# Shaping a minibinder against tRNA 5-hydroxyuridine methyltransferase

The surface that this binder covers on tRNA 5-hydroxyuridine methyltransferase is made largely of loops and neighboring helices, where charged side chains mingle with hydrophobic patches. The binder is a 72-residue protein with three helices. All structures here are models, and any gain, loss or tie in binding is a computed judgment rather than a measurement.

The target: MELIPAAVEAFSEKYTSPESGVLYNLNRETHLKVELPHMLSGHVQGQFLRMISYMIRPRRILELGTFTGYSAICLAAGLTDDGVLHTADVNEELETLCRQYFEEAGYSDKIKMHIGKATDIIAQLDEEFDLIFIDADKAGYVHYYDQVWEKLKPGGFILADNVLYHGQVVLPESEQGSQAKAMIRFCEKVLADDRAEQVLLTIRDGVLMIRKK

The starting binder: RDYNLSPAELDEVFDLARDFQKFYSLNGYGGDDDDYDEVLERYVEYAELDEDSELYEAFLDLLERLRRRRRR

Backbone model:
């Protein structure tokens, strides 16, 4: 299902500030090295994350899944002077690339990349977060939400990516795959949570923006 | 192998590969091929994939192709 007509999508790309040279080079280099280029972060999505970071001015950010580091660089833009972004990934294959681009972006001291199982890293972090970004395996969203909730400051935000799953979430149940059903369960979980208030944004493949009361 | 998949189903094959990568990123231990196979087995069960579907077979085939292409 096409969520937004291609011409409208192109219009939004045309009128979104270009990504930085560092982010452009990161995507270009990873595009040449990564077999699944549609796994790379998009320009509009990146600028959206950057703007949210500037609006919040977070002191502490948690990101679940580093991948190429593109989203981490975007999210770091609004960090306070003493701000830190924690990002976790078990996959060390891209670690050198990530650290190189974090340095080129000027974030060597602000982005702390943790190599290891994210659930262990989250449990060991003795910090409260202003902003948490979830771009993870779909079946795990409810679990990750529950795990990070106690780490989120009152008034803090969670951004959960890909919640519309190509629009499959609005198809008849018999036409939904397990991934779409997982996203419906997650959205229903959050809606029923009296501790939260939220808005679902129809940006790209959907972002659920959640605020802890 | 060629599968009779719609464009939407083909997009979903790529989405599943990405989803597995994210699962591995958060729940794996960065081991060798044996660890990869073990984590993949866990993912298939955890994500409740329909192992009888053509989509699932295409997903596995895509992952196998990606494993064989170790270029940096």
């Amino acid at each position: 299902m096409e969520l937004i007509p291609a011409a409208v999508e192109a219009f939004s790309e045309k009128y979104t500030s270009p990504e930085s040279g560092v982010l452009y080079n990161l995507n270009r280099e990873t595009h040449l090295k990564v077999e699944l280029p549609h796994m790379l972060s998009g320009h509009v999505q990146g600028q959206f994350l950057r703007m949210i970071s500037y609006m919040i001015r977070p002191r502490r950010i948690l990101e679940l899944g580093t991948f190429t580091g593109y989203s981490a660089i975007c999210l770091a833009a609004g960090l306070t002077d003493d701000g830190v972004l924690h990002t976790a990934d078990v996959n060390e294959e891209l670690e050198t690339l990530c650290r190189q681009y974090f340095e080129e972006a000027g974030y060597s001291d602000k982005i702390k990349m943790h190599i290891g199982k994210a659930t262990d890293i989250i449990a060991q972090l003795d910090e409260e977060f202003d902003l948490i970004f979830i771009d993870a395996d779909k079946a795990g969203y409810v679990h990750y939400y529950d795990q990070v909730w106690e780490k989120l400051k009152p008034g803090g935000f969670i951004l959960a990516d890909n919640v519309l799953y190509h629009g499959q979430v609005v198809l008849p149940e018999s036409e939904q795959g397990s991934q779409a059903k997982a996203m419906i369960r997650f959205c229903e979980k959050v809606l029923a949570d009296d501790r939260a208030e939220q808005v679902l944004l129809t940006i790209r493949d959907g972002v659920l923006m959640i605020r802890k009361k | 192998r060629d599968y009779n998949l719609s464009p939407a189903e083909l997009d979903e094959v790529f989405d599943l590969a990405r989803d597995f990568q994210k699962f591995y990123s958060l729940n794996g231990y960065g081991g060798d091929d044996d660890d990869y196979d073990e984590v993949l087995e866990r993912y298939v069960e955890y994500a409740e994939l329909d192992e009888d579907s053509e989509l699932y077979e295409a997903f596995l085939d895509l992952l196998e192709r990606l494993r064989r292409r170790r270029r940096r």

At the outset, the binder's first helix runs from the target's Y165, past D137 and K138, to D89 and V90. Its second helix touches the target's A139, and its third touches L36. Each mutant is compared with the parent sequence, meaning the best design so far, and its edits carry forward only if it becomes the new parent.

## The first helix and the loop that follows

What happens with E to D at position 12, Q to D at position 21 and F to H at position 23? The mutant is predicted to bind about as well as the parent sequence, which stays. D12 hydrogen bonds to the target's Y165, where E12 reached Q168. D21 gives up Q21's contact with the target's M39, while H23 keeps F23's contact with D137 and adds a hydrogen bond. These exchanges may simply balance.

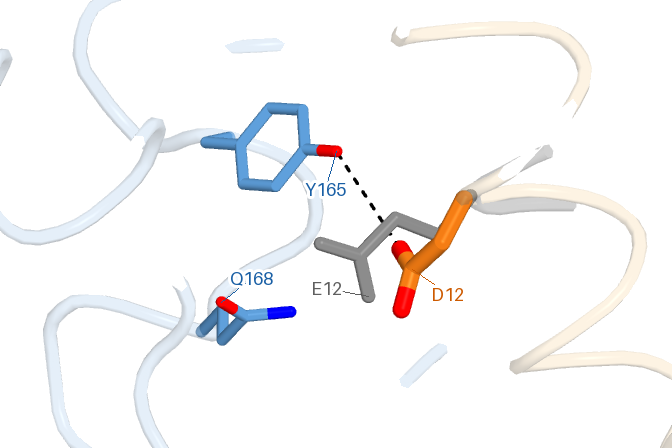
E to D at position 12 near the target's Y165 and Q168, with old side chains gray, new ones orange and target residues blue in all close-ups. These views use one predicted model apiece and draw its polar contacts as dashes; a bond that most other predictions lack is treated as absent in the text.

How about S to R at position 25, G to A at position 28 and D to E at position 35? This mutant is predicted to bind better and becomes the parent sequence. S25 hydrogen bonds to the target's D89, whereas R25 forms a salt bridge with it, keeps the backbone hydrogen bond to V90 and lies against F67 and N91. A28 only grazes the target, and E35 has no lasting contact. The long, positive arginine is the likeliest contributor, though it is not tested alone.

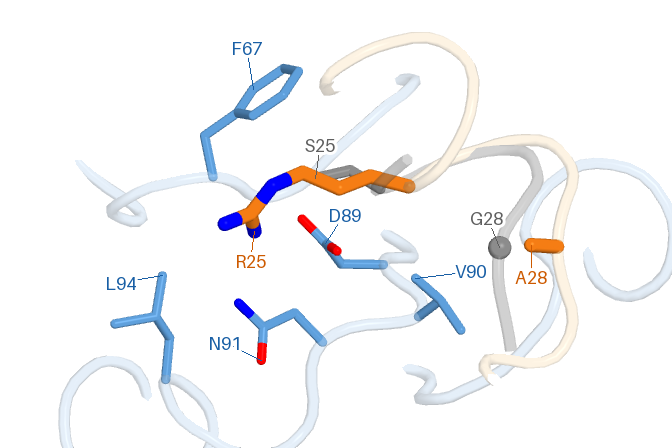
S to R at position 25 and G to A at position 28, with the target's F67, D89, V90 and N91.

What follows from E to L at position 12 and Y to Q at position 29? Predicted binding is far worse, and no reliable complex emerges. In the parent sequence, E12 now hydrogen bonds to the backbone of the target's S178, which leucine's side chain cannot do. Y29 rests on the target's K117 and hydrogen bonds to D120. Either edit could be responsible.

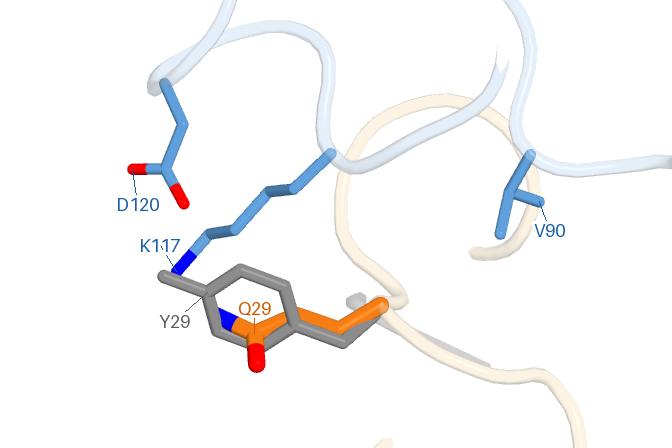
Y to Q at position 29, beside the target's V90, K117 and D120.

Suppose we change D to K at position 19 and R to K at position 25? The mutant is predicted to bind far worse, with no dependable pose. Lysine at 19 might seem attractive because the target's negative D137 is close. But D19 hydrogen bonds to the backbone of the target's K138 and A139, and lysine cannot accept such bonds. K25 keeps arginine's charge but lacks its broad, flat tip for pairing with the target's D89.

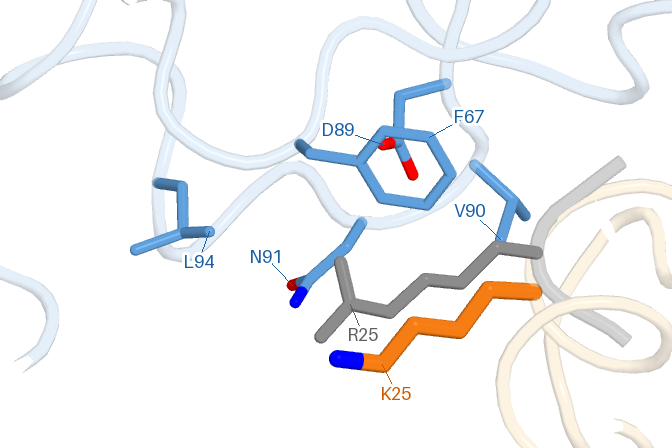
R to K at position 25, laid onto the parent's pose near the target's F67, D89, V90 and N91.

## Where the first and second helices meet the target

What do D to F at position 19 and Y to G at position 46 do? They leave the mutant predicted to bind far worse, without a trustworthy placement. Phenylalanine puts a bulky, nonpolar ring where D19 meets the target's backbone. Glycine removes the ring that Y46 lays against the target's A139 and H143, and may also loosen the binder's second helix.

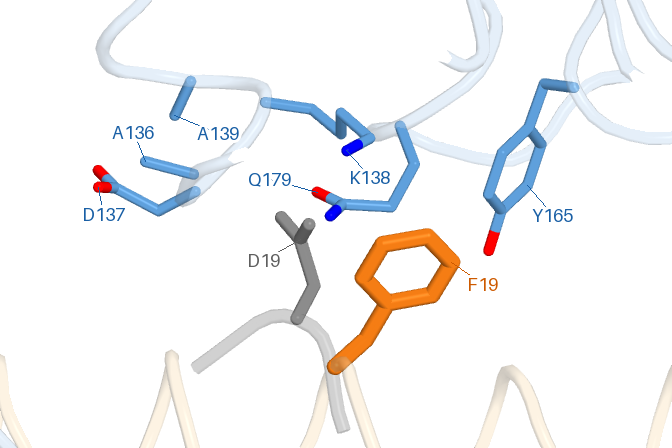
D to F at position 19, among the target's D137, K138, A139 and Q179.

And G to I at position 30 with Y to F at position 46? Far worse binding is predicted. I30 finds the target's E92, while F46 keeps contact with A139 but loses H143. The binder's E12 also trades the target's S178 for Y165. The missing hydroxyl may matter, or the branched isoleucine may strain a loop suited to glycine.

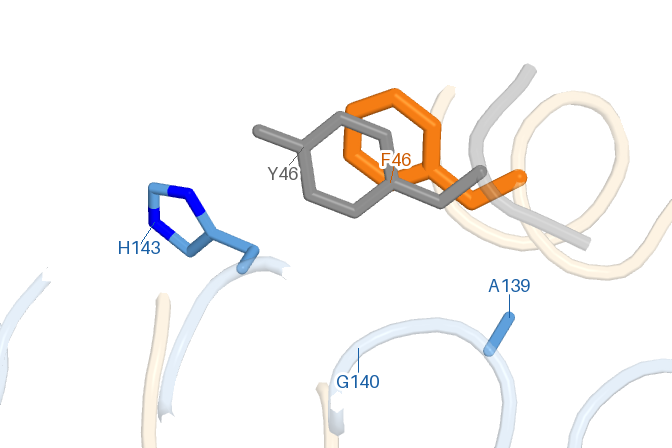
Y to F at position 46, beside the target's A139, G140 and H143.

Where do E to K at position 12, F to S at position 23 and Y to M at position 46 lead? To a mutant predicted to bind far worse. K12 loses E12's hydrogen bond to the target's S178 and merely brushes E175. S23 gains a hydrogen bond to the target's D137 but gives up F23's bulk. M46, like F46, reaches the target's A139 without H143. Plausibly, the new bond cannot repay these losses.

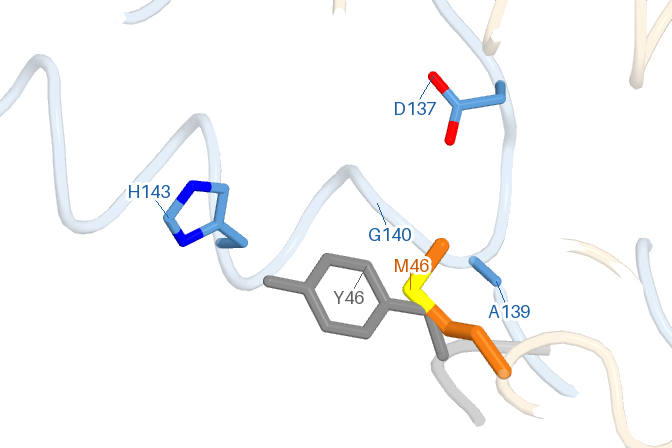
Y to M at position 46, with the target's D137, A139 and H143.

What about Y to I at position 29 alongside Y to F at position 46? The model has this mutant binding far worse and cannot place it with confidence. Isoleucine cannot make Y29's hydrogen bond to the target's D120, and position 46 again lacks its hydroxyl. Suspicion grows around the shared edit at 46, but the effects cannot be separated.

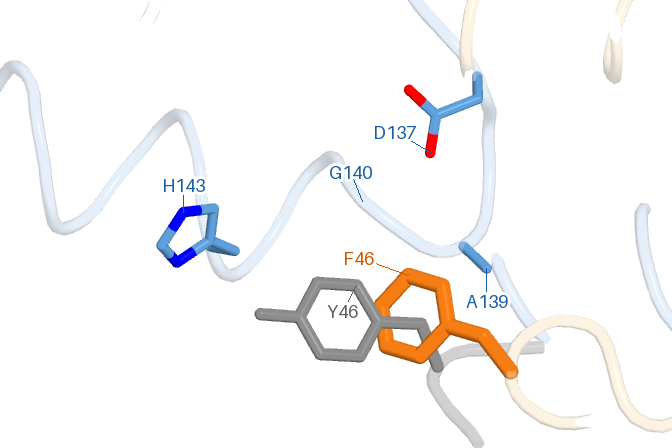
Y to F at position 46, near the target's A139, G140 and H143.

## Along the first helix

What comes of S to T at position 6 and E to D at position 12? The mutant is predicted to bind better and takes over as the parent sequence. Neither serine nor threonine at 6 holds a contact. D12 loses E12's hydrogen bond to the target's S178 and only skims G177, while the binder's L26 exchanges the target's A136 for A88. These contacts do not explain the gain.

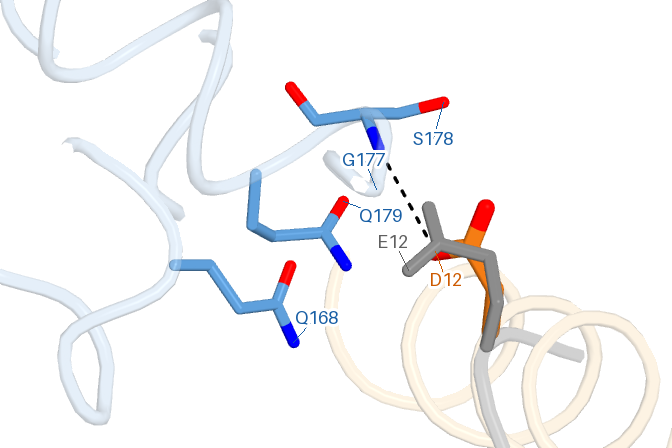
E to D at position 12, near the target's G177, S178 and Q179.

How does the binder take A to L at position 8 and K to Q at position 22? Predicted binding is better, and both edits enter the parent sequence. K22 lies against the target's A136 and D137. Q22 keeps those contacts and adds hydrogen bonds to D89 and the backbone of D137, as suits an amide that can both donate and accept. L8 has no stable contact here, though D12 now hydrogen bonds to the target's S178. Glutamine is the probable source of the gain, but the edits come together.

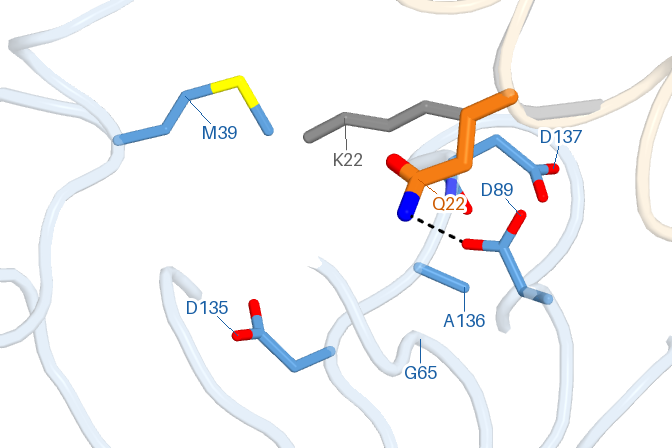
K to Q at position 22, with the target's D89, D135, A136 and D137.

Now what of D to K at position 15, Q to E at position 22 and N to E at position 27? This mutant is predicted to bind far worse, and its position is uncertain. In the parent sequence, D15 and N27 hydrogen bond to the target's Y165 and Y144, respectively, and both bonds are put at risk. E22 cannot donate as glutamine does, and its negative charge would probably be repelled by the target's D89 and D137.

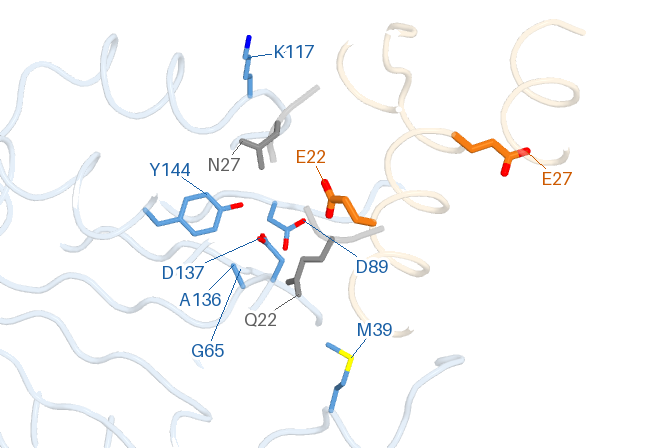
Q to E at position 22 and N to E at position 27, laid onto the parent's pose near the target's D89, D137 and Y144.

What if we make Q to N at position 22 and L to A at position 26? The prediction is for far worse binding, and the binder shifts. N22 touches the target's V90, having lost Q22's hydrogen bonds. L26 nestles among the target's A88, D89, A118 and Y144 and shares a backbone hydrogen bond with A118, whereas A26 rests on K117. Both replacements may be too short to hold the helix in place.

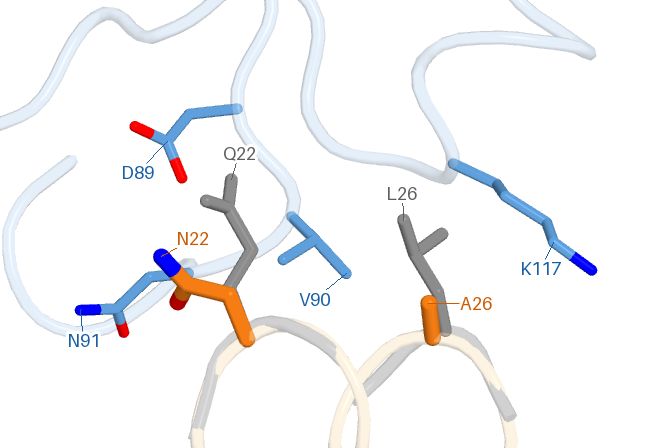
Q to N at position 22 and L to A at position 26, with the parent laid onto the mutant's pose by the target's D89, V90, N91 and K117.

## The second helix and its neighbors

How do D to L at position 19 and Y to F at position 46 fare? The mutant is predicted to bind far worse and finds no convincing pose. Leucine is branched like aspartate, but cannot hydrogen bond to the backbone of the target's K138 and A139. As with lysine and phenylalanine at 19, losing that ability is a plausible cause, although F46 could account for the result too.

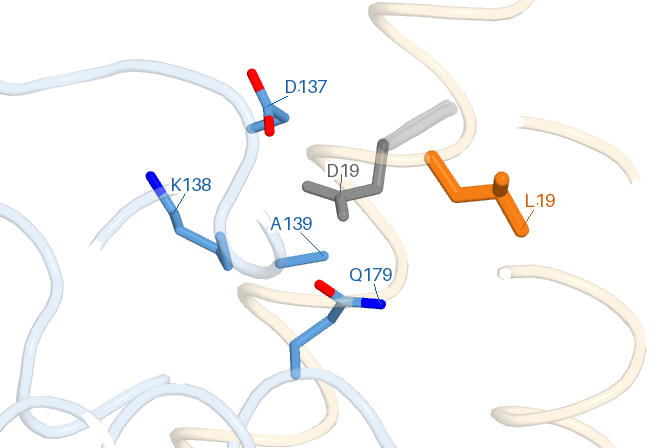
D to L at position 19, laid onto the parent's pose among the target's D137, K138, A139 and Q179.

What is the effect of A to D at position 47 and E to W at position 48? Computed binding is far worse, with no settled arrangement. In the parent sequence, A47 lightly touches the target's A139 and R185, and E48 forms a salt bridge with R185. Tryptophan cannot keep that bridge, and an aspartate next door apparently does not make up for it.

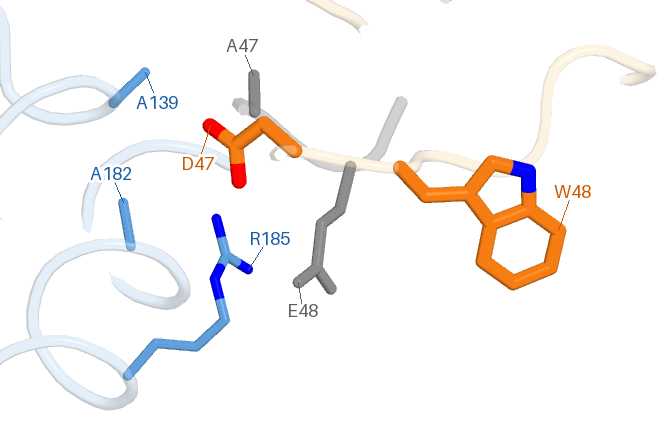
A to D at position 47 and E to W at position 48, laid onto the parent's pose by the target's A139, A182 and R185.

And if the edits are R to V at position 18 and Y to L at position 46? We get a mutant predicted to bind far worse, with no credible complex. R18 rests on the target's L36, which valine may be too short to reach. Y46 meets the target's A139 and H143, and its backbone hydrogen bonds to R185. Leucine retains the backbone but lacks tyrosine's reach and polar tip, which may again be the trouble.

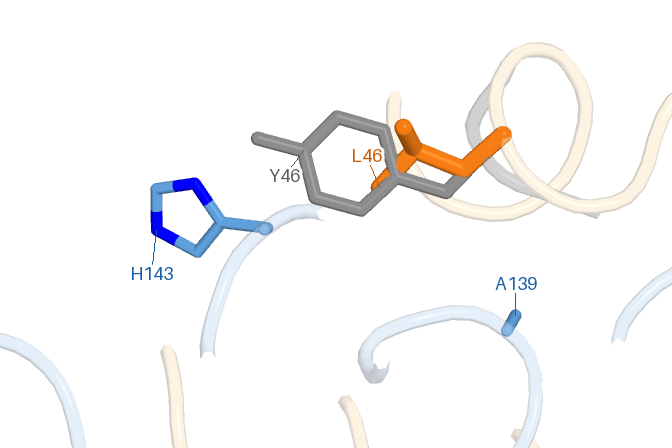
Y to L at position 46, beside the target's A139 and H143.

What should we expect from Y to V at position 43 and E to K at position 48? This one is predicted to bind far worse, and its pose is unreliable. Valine offers less surface than Y43, which leans on the target's A139. Lysine replaces E48's attraction to the target's R185 with likely repulsion. Both mutants at 48 remove the acid, which suggests that the salt bridge matters.

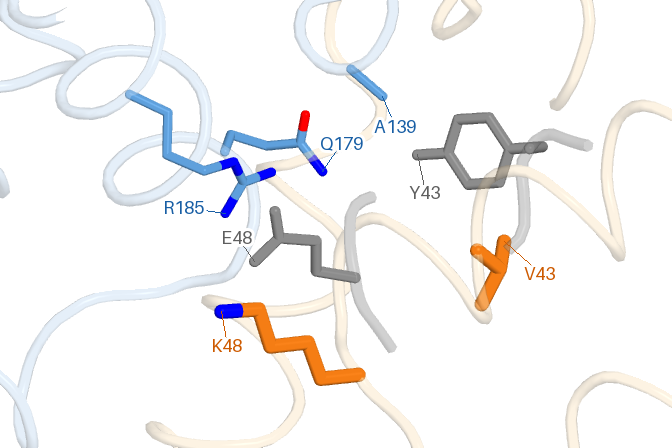
Y to V at position 43 and E to K at position 48, laid onto the parent's pose near the target's A139, Q179 and R185.

## The ends of the first helix

What results from L to R at position 10 and Y to G at position 29? The mutant is predicted to bind better and becomes the parent sequence. Position 10 has no regular contact before or after. G29 gives up Y29's hydrogen bond to the target's D120 and scarcely meets K117, so the contacts do not account for the improvement. Glycine may ease the loop, or arginine may suit a position away from the interface. Y29 is evidently dispensable here, so its lost contacts alone are a poor explanation for the earlier glutamine and isoleucine mutants.

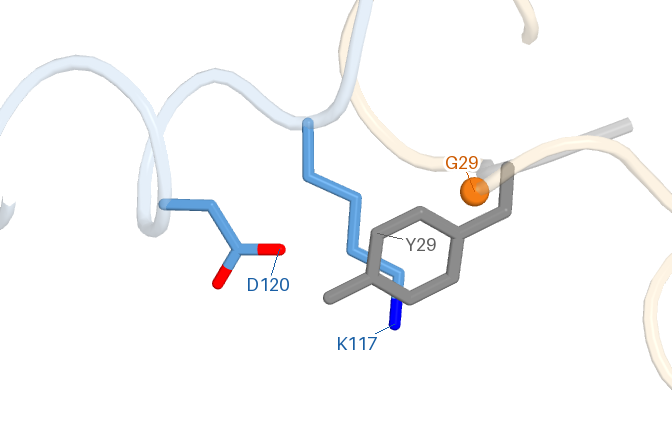
Y to G at position 29, near the target's K117 and D120.

## What the target wants

That mutant is the best design overall, and it is predicted to bind far better than the start, with a confidently modelled interface. It carries T6, L8, R10, D12, Q22, R25, A28, G29 and E35.

The final binder: RDYNLTPLERDDVFDLARDFQQFYRLNAGGGDDDEYDEVLERYVEYAELDEDSELYEAFLDLLERLRRRRRR

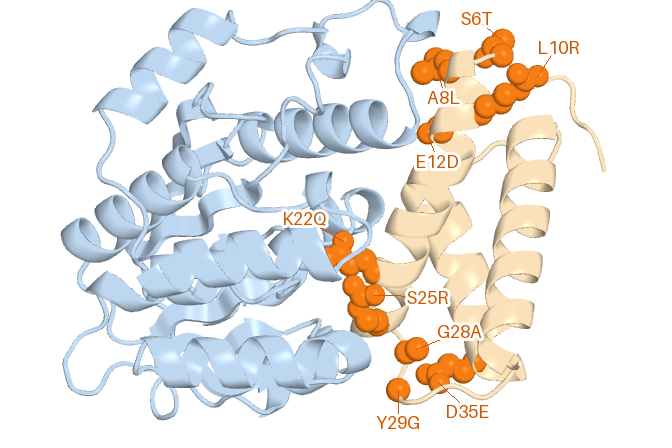
The whole final complex, with the target pale blue, the binder pale orange and side chains that differ from the start as orange spheres.

Because every mutant combines edits, preferences at single positions remain inferences. Along the binder's first helix, the predictions favor aspartate at 19 to accept hydrogen bonds from the backbone of the target's K138 and A139, despite the nearby D137. They favor glutamine at 22 to link the target's D89 and D137, arginine at 25 to pair with D89, and leucine at 26 to fill the space by A118 and Y144. The binder's D12, D15 and N27 supply hydrogen bonds to the target's S178, Y165 and Y144, respectively.

Around the second helix, the predictions favor tyrosines at 43 and 46 against the target's A139, with Y46 also reaching H143, and glutamate at 48 opposite R185. They argue against positive or nonpolar side chains at 12, 19 and 48, an acidic or shortened side chain at 22, a small one at 26, and every replacement tried for Y46, even phenylalanine.